The starting design is a 70-residue minibinder that lays two helices against a bacterial acetyltransferase, with the second helix supplying most of the interface. All structures and binding effects described here come from computation, not experiment.

Target: MFREDLLKSDRIRITALKEEDIETITKWYEDTNFLRVFDFNPSAPKTVWKIREWLMEEVSNSNNYFFAIRKKDENKILGYVEIEKISWSNGVGGIAIGIGDSSEWGKGYGSEALFLVMDFAFRELNLHRLQLITISYNERAIKSYEKLGFKKEGIYREAVNRDGKRYDIYLYGILKREWEELNKIG

Starting binder: SKALEKVEKEREEALAQNYRTHKKQLKKAGGDFAAVLKVNEAFLQRHASIRETYFKKKAEVREEEKKKQQ

Here is the predicted structure of the unmutated complex.
């Protein structure tokens, strides 16, 4: 039953952020493995109070939808997925997603959560387009995005400096009609 | 079918109202983090209820149209 959940699959449920999630999310941003793959924004805070401040800004903005990803039988937050910086007049939203516990990577949870939120964005928010960026070495995420129907639209060459090396940022987008065709929705 | 189109229009209107309610409640919550989190939870609860309602209504219309074709 969806009393507190927005969307669910056999294994996960998508919910609102809860206050107890802040401590768990903070620990993810202390993990260099997580940061290397999921955070290329310079504003990622390192203290509990900075994480709380960032989350407050994200969840209180009516142009964002910030969701917690949870395993179906657990209350502990597994990851997050956000539709961010929505341009309502253009019908365009950005996507940000992260699975915080590295022991849960490679199990398809991110792809399942993203599919559920894409359904919400296209069908419930009636957005025309979703877009995202990713660092060129995030091969697992790239394969997932392409399997979900995202198309590579561009490259910001050498836009990331990590450990003294330069990496590209890849730009991806998908249109509502492409998502509907791929999923055979009339 | 025109019956399914009507149900979809009603669903869209219900979702739009839920969005407007959510925006108003976010404004009222202001800088109160606990209030914002509760507003967002309430939004998702209303969304789930709308999904369930219109899933059932579409199923009823499809079943009625199937009977008319028999």
């Amino acid at each position: 039953m969806f009393r507190e959940d927005l969307l669910k699959s056999d294994r996960i449920r998508i919910t609102a952020l809860k206050e107890e999630d802040i401590e768990t999310i903070t620990k993810w941003y202390e993990d260099t493995n997580f940061l290397r793959v999921f955070d290329f924004n310079p504003s990622a805070p390192k203290t509990v109070w900075k994480i709380r401040e960032w989350l407050m800004e994200e969840v209180s903005n009516s142009n964002n939808y910030f969701f917690a990803i949870r395993k179906k039988d657990e209350n502990k937050i597994l990851g997050y997925v956000e539709i961010e910086k929505i341009s309502w007049s253009n019908g365009v939203g950005g996507i940000a997603i992260g699975i915080g516990d590295s022991s849960e990577w490679g199990k398809g949870y991110g792809s399942e959560a993203l599919f559920l939120v894409m359904d919400f964005a296209f069908r419930e928010l009636n957005l025309h387009r979703l877009q995202l960026i990713t660092i060129s070495y995030n091969e697992r995420a790239i394969k997932s995005y392409e399997k979900l129907g995202f198309k590579k639209e561009g490259i910001y060459r050498e836009a990331v400096n990590r450990d003294g090396k330069r990496y590209d940022i890849y730009l991806y987008g998908i249109l509502k009609r492409e998502w509907e065709e791929l999923n055979k929705i009339g | 079918s025109k019956a399914l189109e009507k149900v979809e229009k009603e669903r869209e209107e219900a979702l739009a109202q839920n969005y407007r309610t959510h925006k108003k409640q976010l404004k009222k919550a202001g800088g109160d983090f606990a209030a914002v989190l509760k507003v967002n939870e309430a939004f998702l609860q209303r969304h789930a209820s709308i999904r369930e309602t219109y899933f059932k209504k579409k199923a009823e219309v499809r079943e009625e149209e199937k009977k008319k074709q028999q």

On binder helix 2, F33 sits among target I22, R52, L55, M56 and V59, flanked by binder V36 and L37. Binder N40 hydrogen-bonds to the target V59 backbone. Farther along, binder F43, L44 and H47 cover a patch including target L6, Y65, F67 and F120, and binder R51 pairs with target D119. Helix 1 reaches target S60, S62, W88 and E124.

## Step 1: Y19N + F43K

Y19N + F43K scores above the starting design and becomes the parent, the design on which further changes are made. Binder Y19 rests against target W88, whereas N19 only grazes target Y65. Binder K43 gives up the phenylalanine's contact with target F120 but stays against target Y65 and hydrogen-bonds to it. Lysine plausibly suits a tyrosine, offering a hydrocarbon stem for the ring and an amine for the hydroxyl, though either change could account for the gain.

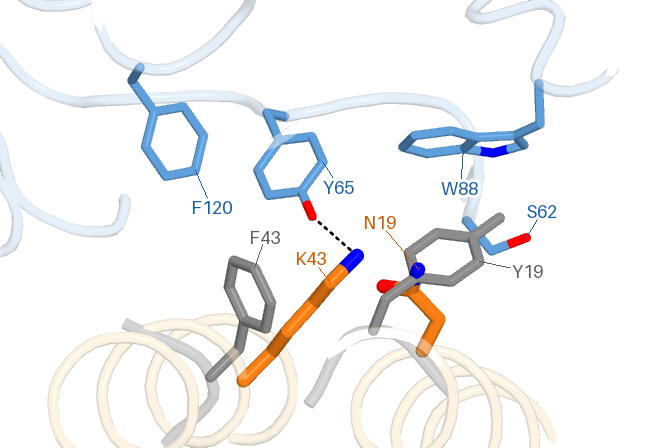
Binder F43K and Y19N, with old side chains gray, new ones orange, and target S62, Y65, W88 and F120 blue. Here and below, any dashes link polar atoms that lie close in one sampled model; the text goes by what most predictions agree on, which may be fewer bonds.

## Step 2: K43F + R51I

With K43F + R51I, predicted affinity decreases. The restored phenylalanine regains target F120 but cannot hydrogen-bond to target Y65. Binder I51 still touches target L6 and E124, without arginine's salt bridge to the glutamate. Nonpolar contact seems a poor exchange for these polar interactions.

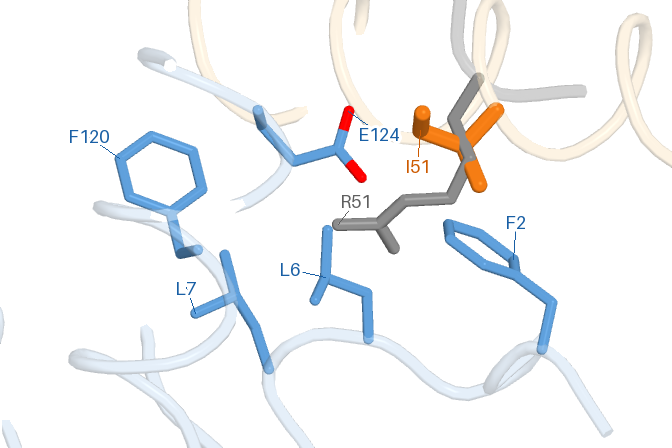
Binder R51I beside target L6, F120 and E124.

## Step 3: L37Y + R51D

L37Y + R51D scores far below the parent. There, binder L37 nestles against target L17, K18, E19, I22 and V59. The variant cannot be placed reliably, so its contacts are unknown. Tyrosine may fit the leucine's site badly, and aspartate could repel target E124.

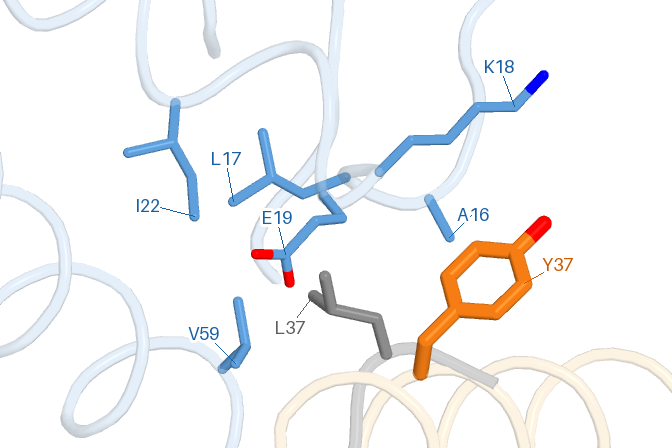
Binder L37Y with target L17, K18, E19, I22 and V59.

## Step 4: N40L + H47L

N40L + H47L is predicted to destabilize the complex greatly. Binder L40 still meets target V59, and binder L47 lies against target L6 and F120. Leucine's side chain cannot hydrogen-bond, however, so the bonds to the target V59 backbone and to target E124 disappear. At least one of these positions probably needs a polar group.

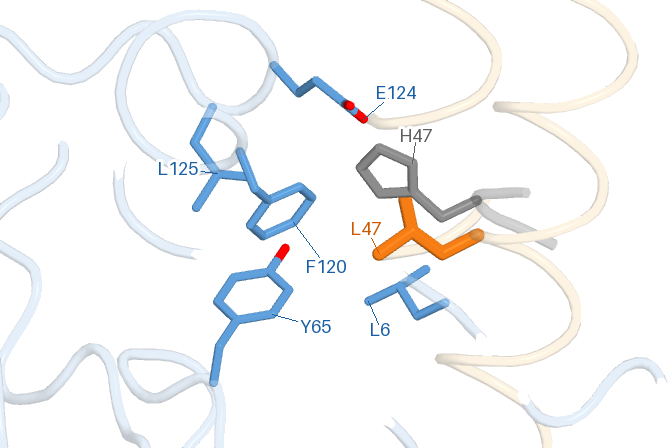
Binder H47L among target L6, Y65, F120 and E124.

## Step 5: L26G + D32Y

L26G + D32Y underperforms the parent in silico. Binder L26 leans on target S60 and S62, and glycine keeps no lasting contact. In the binder loop, tyrosine at 32 only brushes target M56, as aspartate does. The lost leucine contact and glycine's weak helix propensity are the likelier causes.

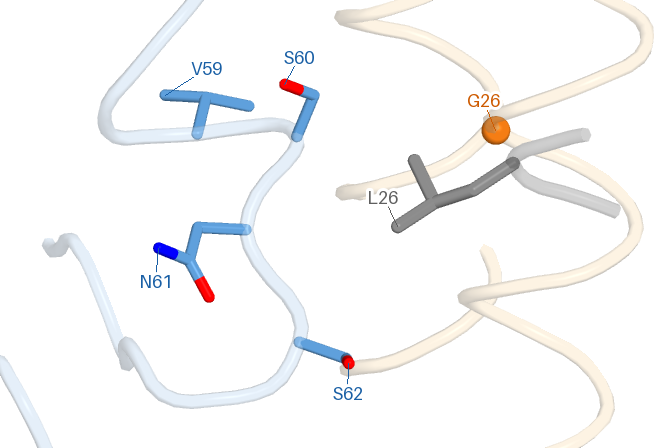
Binder L26G opposite target V59, S60, N61 and S62.

## Step 6: L37Y + E41Y

Predicted affinity decreases sharply with L37Y + E41Y. Binder Y37 retains target L17 and K18 but no longer reaches target E19, I22 or V59. Binder Y41 merely skims target E4 and A16, where the glutamate sits firmly against A16. Binder F33 also loses target L55 and V59, suggesting that the added rings keep this part of the helix from seating.

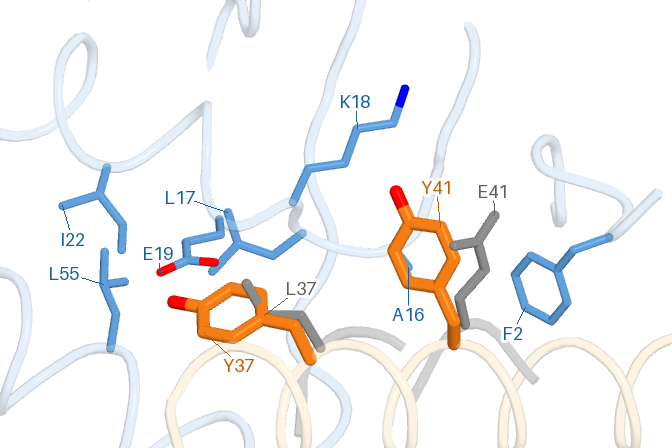
Binder L37Y and E41Y with target A16, L17, K18, E19 and I22.

## Step 7: L26Q + V36N

L26Q + V36N scores below the parent. Binder Q26 keeps target S60 but loses S62, and binder position 36 switches from target V59 to M56. Binder F33 loses target V59 as well, and binder N40 no longer hydrogen-bonds to its backbone. Amides apparently fit this edge less well than the aliphatic side chains they replace.

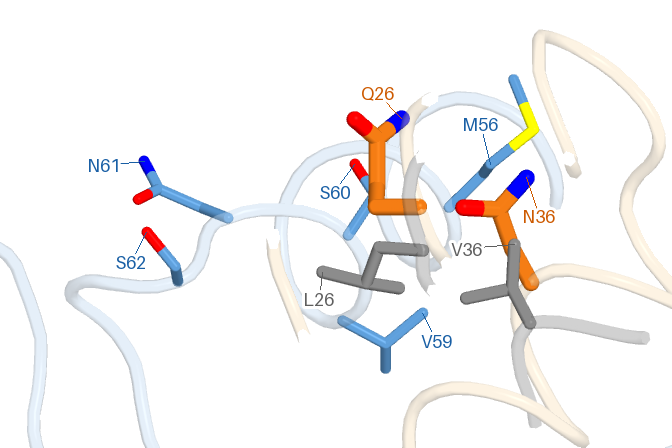
Binder V36N and L26Q near target M56, V59, S60 and S62.

## Step 8: R11N + L44I

R11N + L44I scores about level with the parent and is not kept. Binder N11 hydrogen-bonds to the backbone of target E124, a residue the arginine hardly reaches. Binder I44 holds target F67 and trades target T15 for L6 and A16. A similarly sized aliphatic side chain appears acceptable on this largely nonpolar patch.

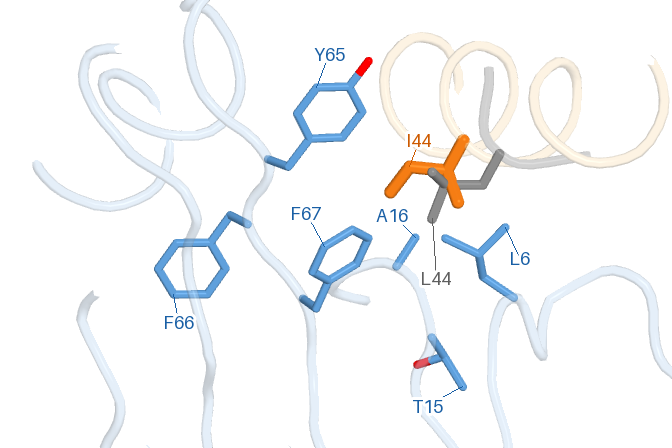
Binder L44I with target L6, T15, A16 and F67.

## Step 9: F33A + K43F

In silico, F33A + K43F underperforms by a wide margin. The binder F33 ring spans target I22, R52, L55, M56 and V59, while alanine reaches only M56. Binder F43 again exchanges the hydrogen bond to target Y65 for contact with target F120. Because K43F also appears in the milder loss of step 2, the missing ring at 33 is the main suspect.

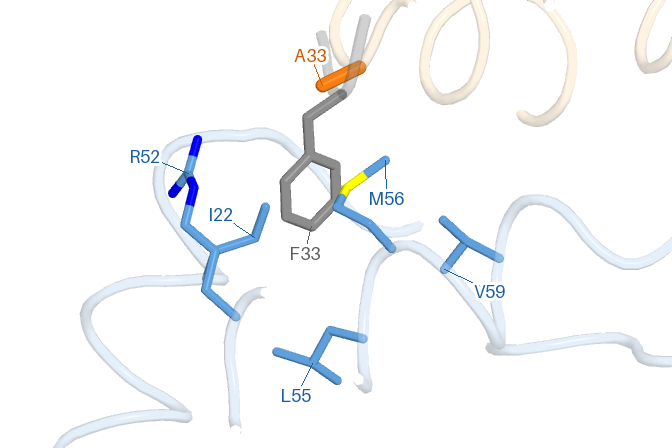
Binder F33A among target I22, R52, L55, M56 and V59.

## Step 10: F33V + L37N

F33V + L37N is predicted to destabilize the complex severely. Binder V33 touches only target E19 and M56. Binder N37 hydrogen-bonds to the target L17 backbone but gives up leucine's broad contact. Neither covers target I22 or V59, and the new bond seems unable to repay that loss.

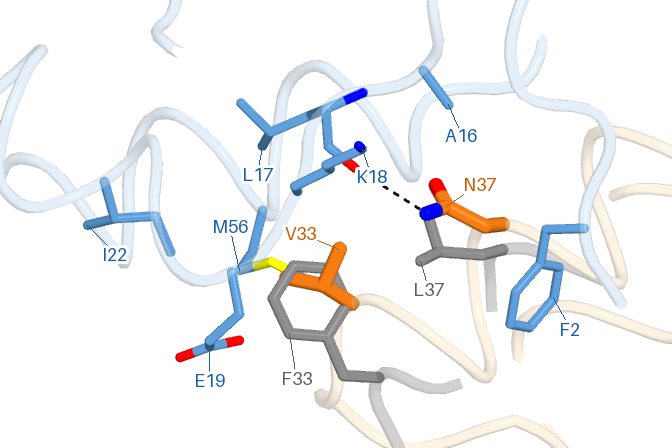
Binder F33V and L37N near target L17, E19, I22 and M56, with the old binder superimposed on the new pose.

## Step 11: N40L + A48Y

N40L + A48Y scores far below the parent, and no trustworthy pose emerges to explain why. Leucine cannot make binder N40's hydrogen bond to the target V59 backbone. Binder A48 has no persistent target contact, but a bulky tyrosine there could still crowd the interface or the binder's own fold.

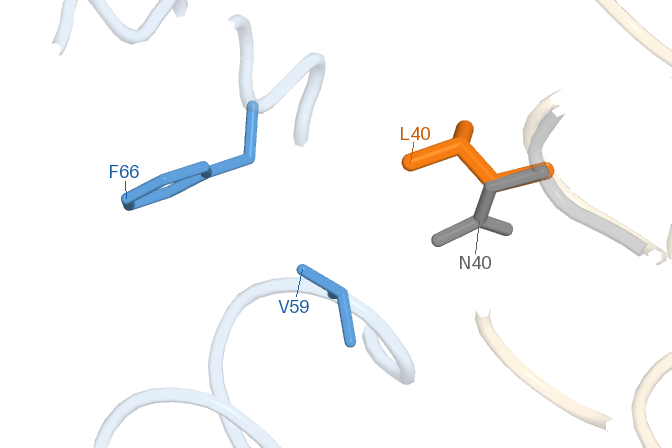
Binder N40L beside target V59 and F66.

## Step 12: L37R + K43R

L37R + K43R leaves predicted affinity about unchanged, so the parent stays. Binder R37 lies against target K18 despite their like charges. Binder R43 remains on target Y65 and hydrogen-bonds to the backbone of target S62 and N64. The pose shifts, with binder R11 gaining bonds to target R123 and N126 while binder F33 loses target R52 and L55. The gains may offset the losses, and in this setting leucine at 37 is replaceable.

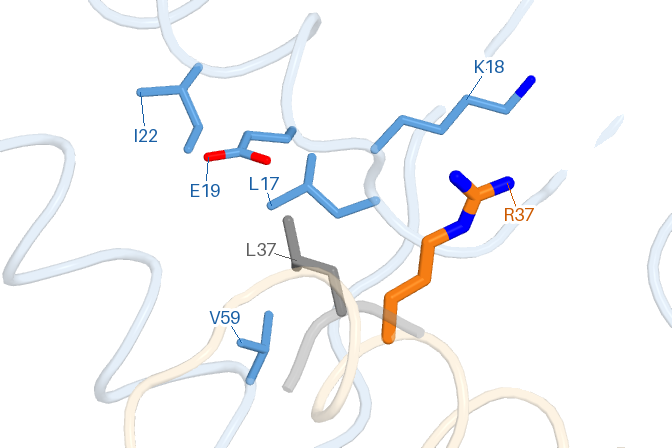
Binder L37R with target L17, K18, E19, I22 and V59.

## Step 13: L37P + L44K

Predicted affinity decreases steeply for L37P + L44K, and the model settles on no dependable arrangement. Proline probably distorts helix 2, while lysine would put a charge where binder L44 meets target T15 and F67. Either could be responsible.

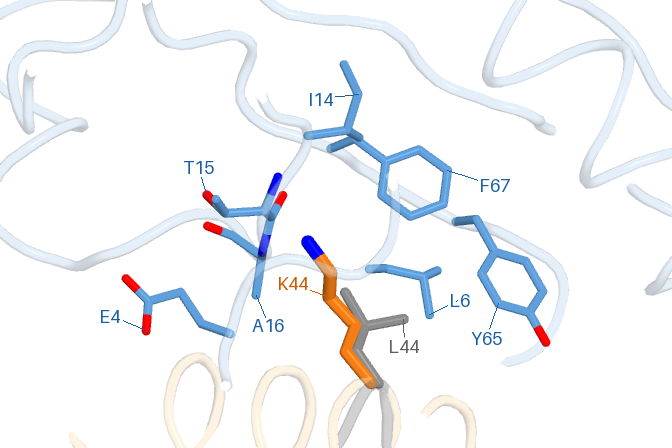
Binder L44K near target L6, T15, A16 and F67, with the variant superimposed on the parent's pose.

## Step 14: H22N + K27E

H22N + K27E outperforms the parent in silico and replaces it. The local contacts do not explain this: binder N22 touches target S62 more lightly than histidine does, and binder position 27 has no stable target contact before or after. Elsewhere, binder E8 and E12 gain hydrogen bonds to target N126, and binder R11 bonds to the target E124 backbone. Binder N40 loses its bond to the target V59 backbone, and binder F33 loses touch with that valine. A reseating of helix 1 may underlie the gain.

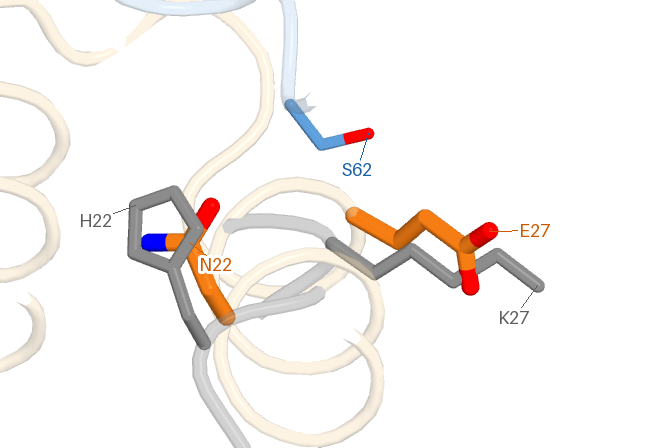
Binder H22N and K27E with target S62.

## Step 15: K23L + N40F

K23L + N40F scores far below the new parent. Binder L23 settles on target S62, and binder F40 extends from target V59 to A16, Y65, F66 and F67. Meanwhile, binder E8 and E12 lose their bonds to target N126. Broader local contact is no guarantee of improvement, and a nonpolar residue at 40 may cover target backbone groups without offering them a partner.

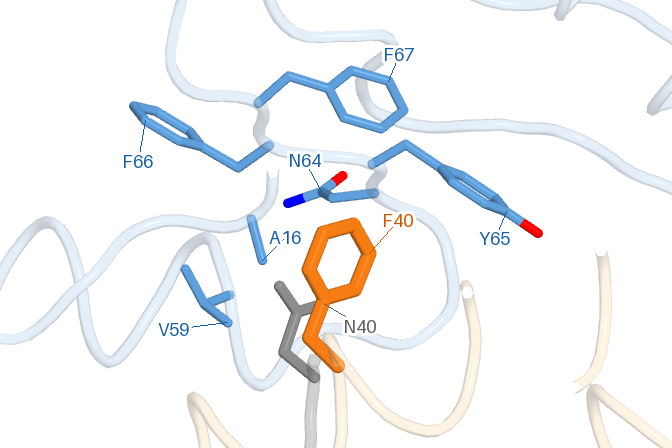
Binder N40F among target A16, V59, Y65, F66 and F67.

## Step 16: R11N + F33K

R11N + F33K is predicted to destabilize the complex strongly. Binder K33 keeps target M56 but loses target I22, R52 and L55. Binder N11 lacks the arginine's bond to the target E124 backbone, and the bonds to target N126 also go. R11N is tolerated in step 8, albeit in a different background, so suspicion falls mainly on replacing the ring with a charged chain.

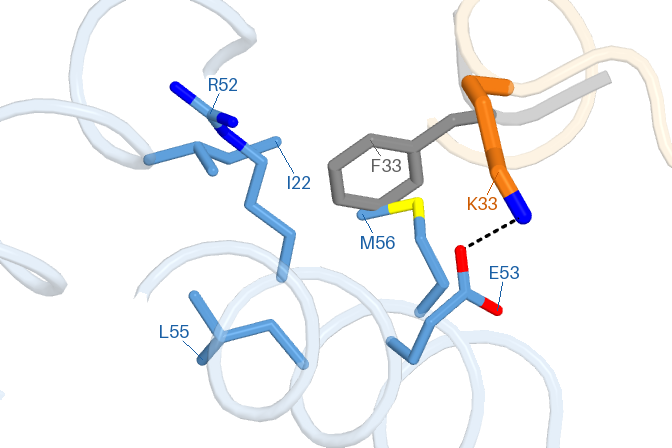
Binder F33K with target I22, R52, E53, L55 and M56.

## The final design

The best design is that of step 14, which carries Y19N + H22N + K27E + F43K. It scores far above the start, and its interface is predicted with confidence.

Final binder: SKALEKVEKEREEALAQNNRTNKKQLEKAGGDFAAVLKVNEAKLQRHASIRETYFKKKAEVREEEKKKQQ

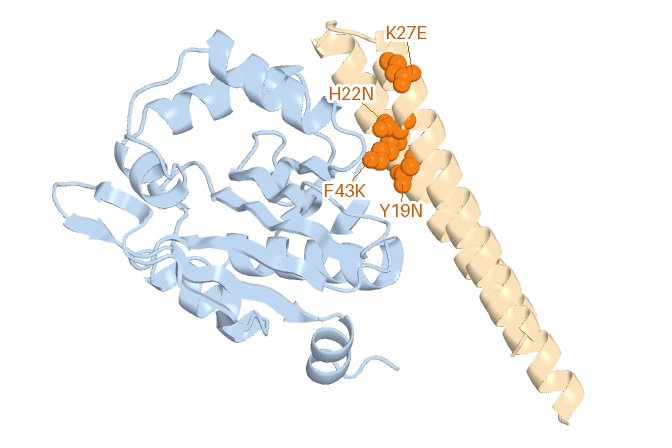
The final complex, with the target pale blue, the binder pale orange, and the side chains of Y19N, H22N, K27E and F43K as orange spheres.

The predictions favor a nonpolar ridge along binder helix 2. Phenylalanine at 33 covers target I22, R52, L55 and M56, valine at 36 and leucine at 37 meet target V59, and leucine or isoleucine at 44 rests on target F67. From helix 1, binder L26 adds contact with target S60 and S62.

They also favor polar residues along that ridge: asparagine at binder position 40 beside target V59, lysine or perhaps arginine at 43 against target Y65, and binder H47 and R51 facing target E124. Binder E8, R11 and E12 add hydrogen bonds around target E124 and N126.

Since the changes come in pairs, blame for any one is an inference. With that caveat, the predictions argue against small or charged residues at binder position 33, tyrosine or proline at 37, hydrophobic replacements at 40 or 47, lysine at 44, and giving up the positive charge at 51.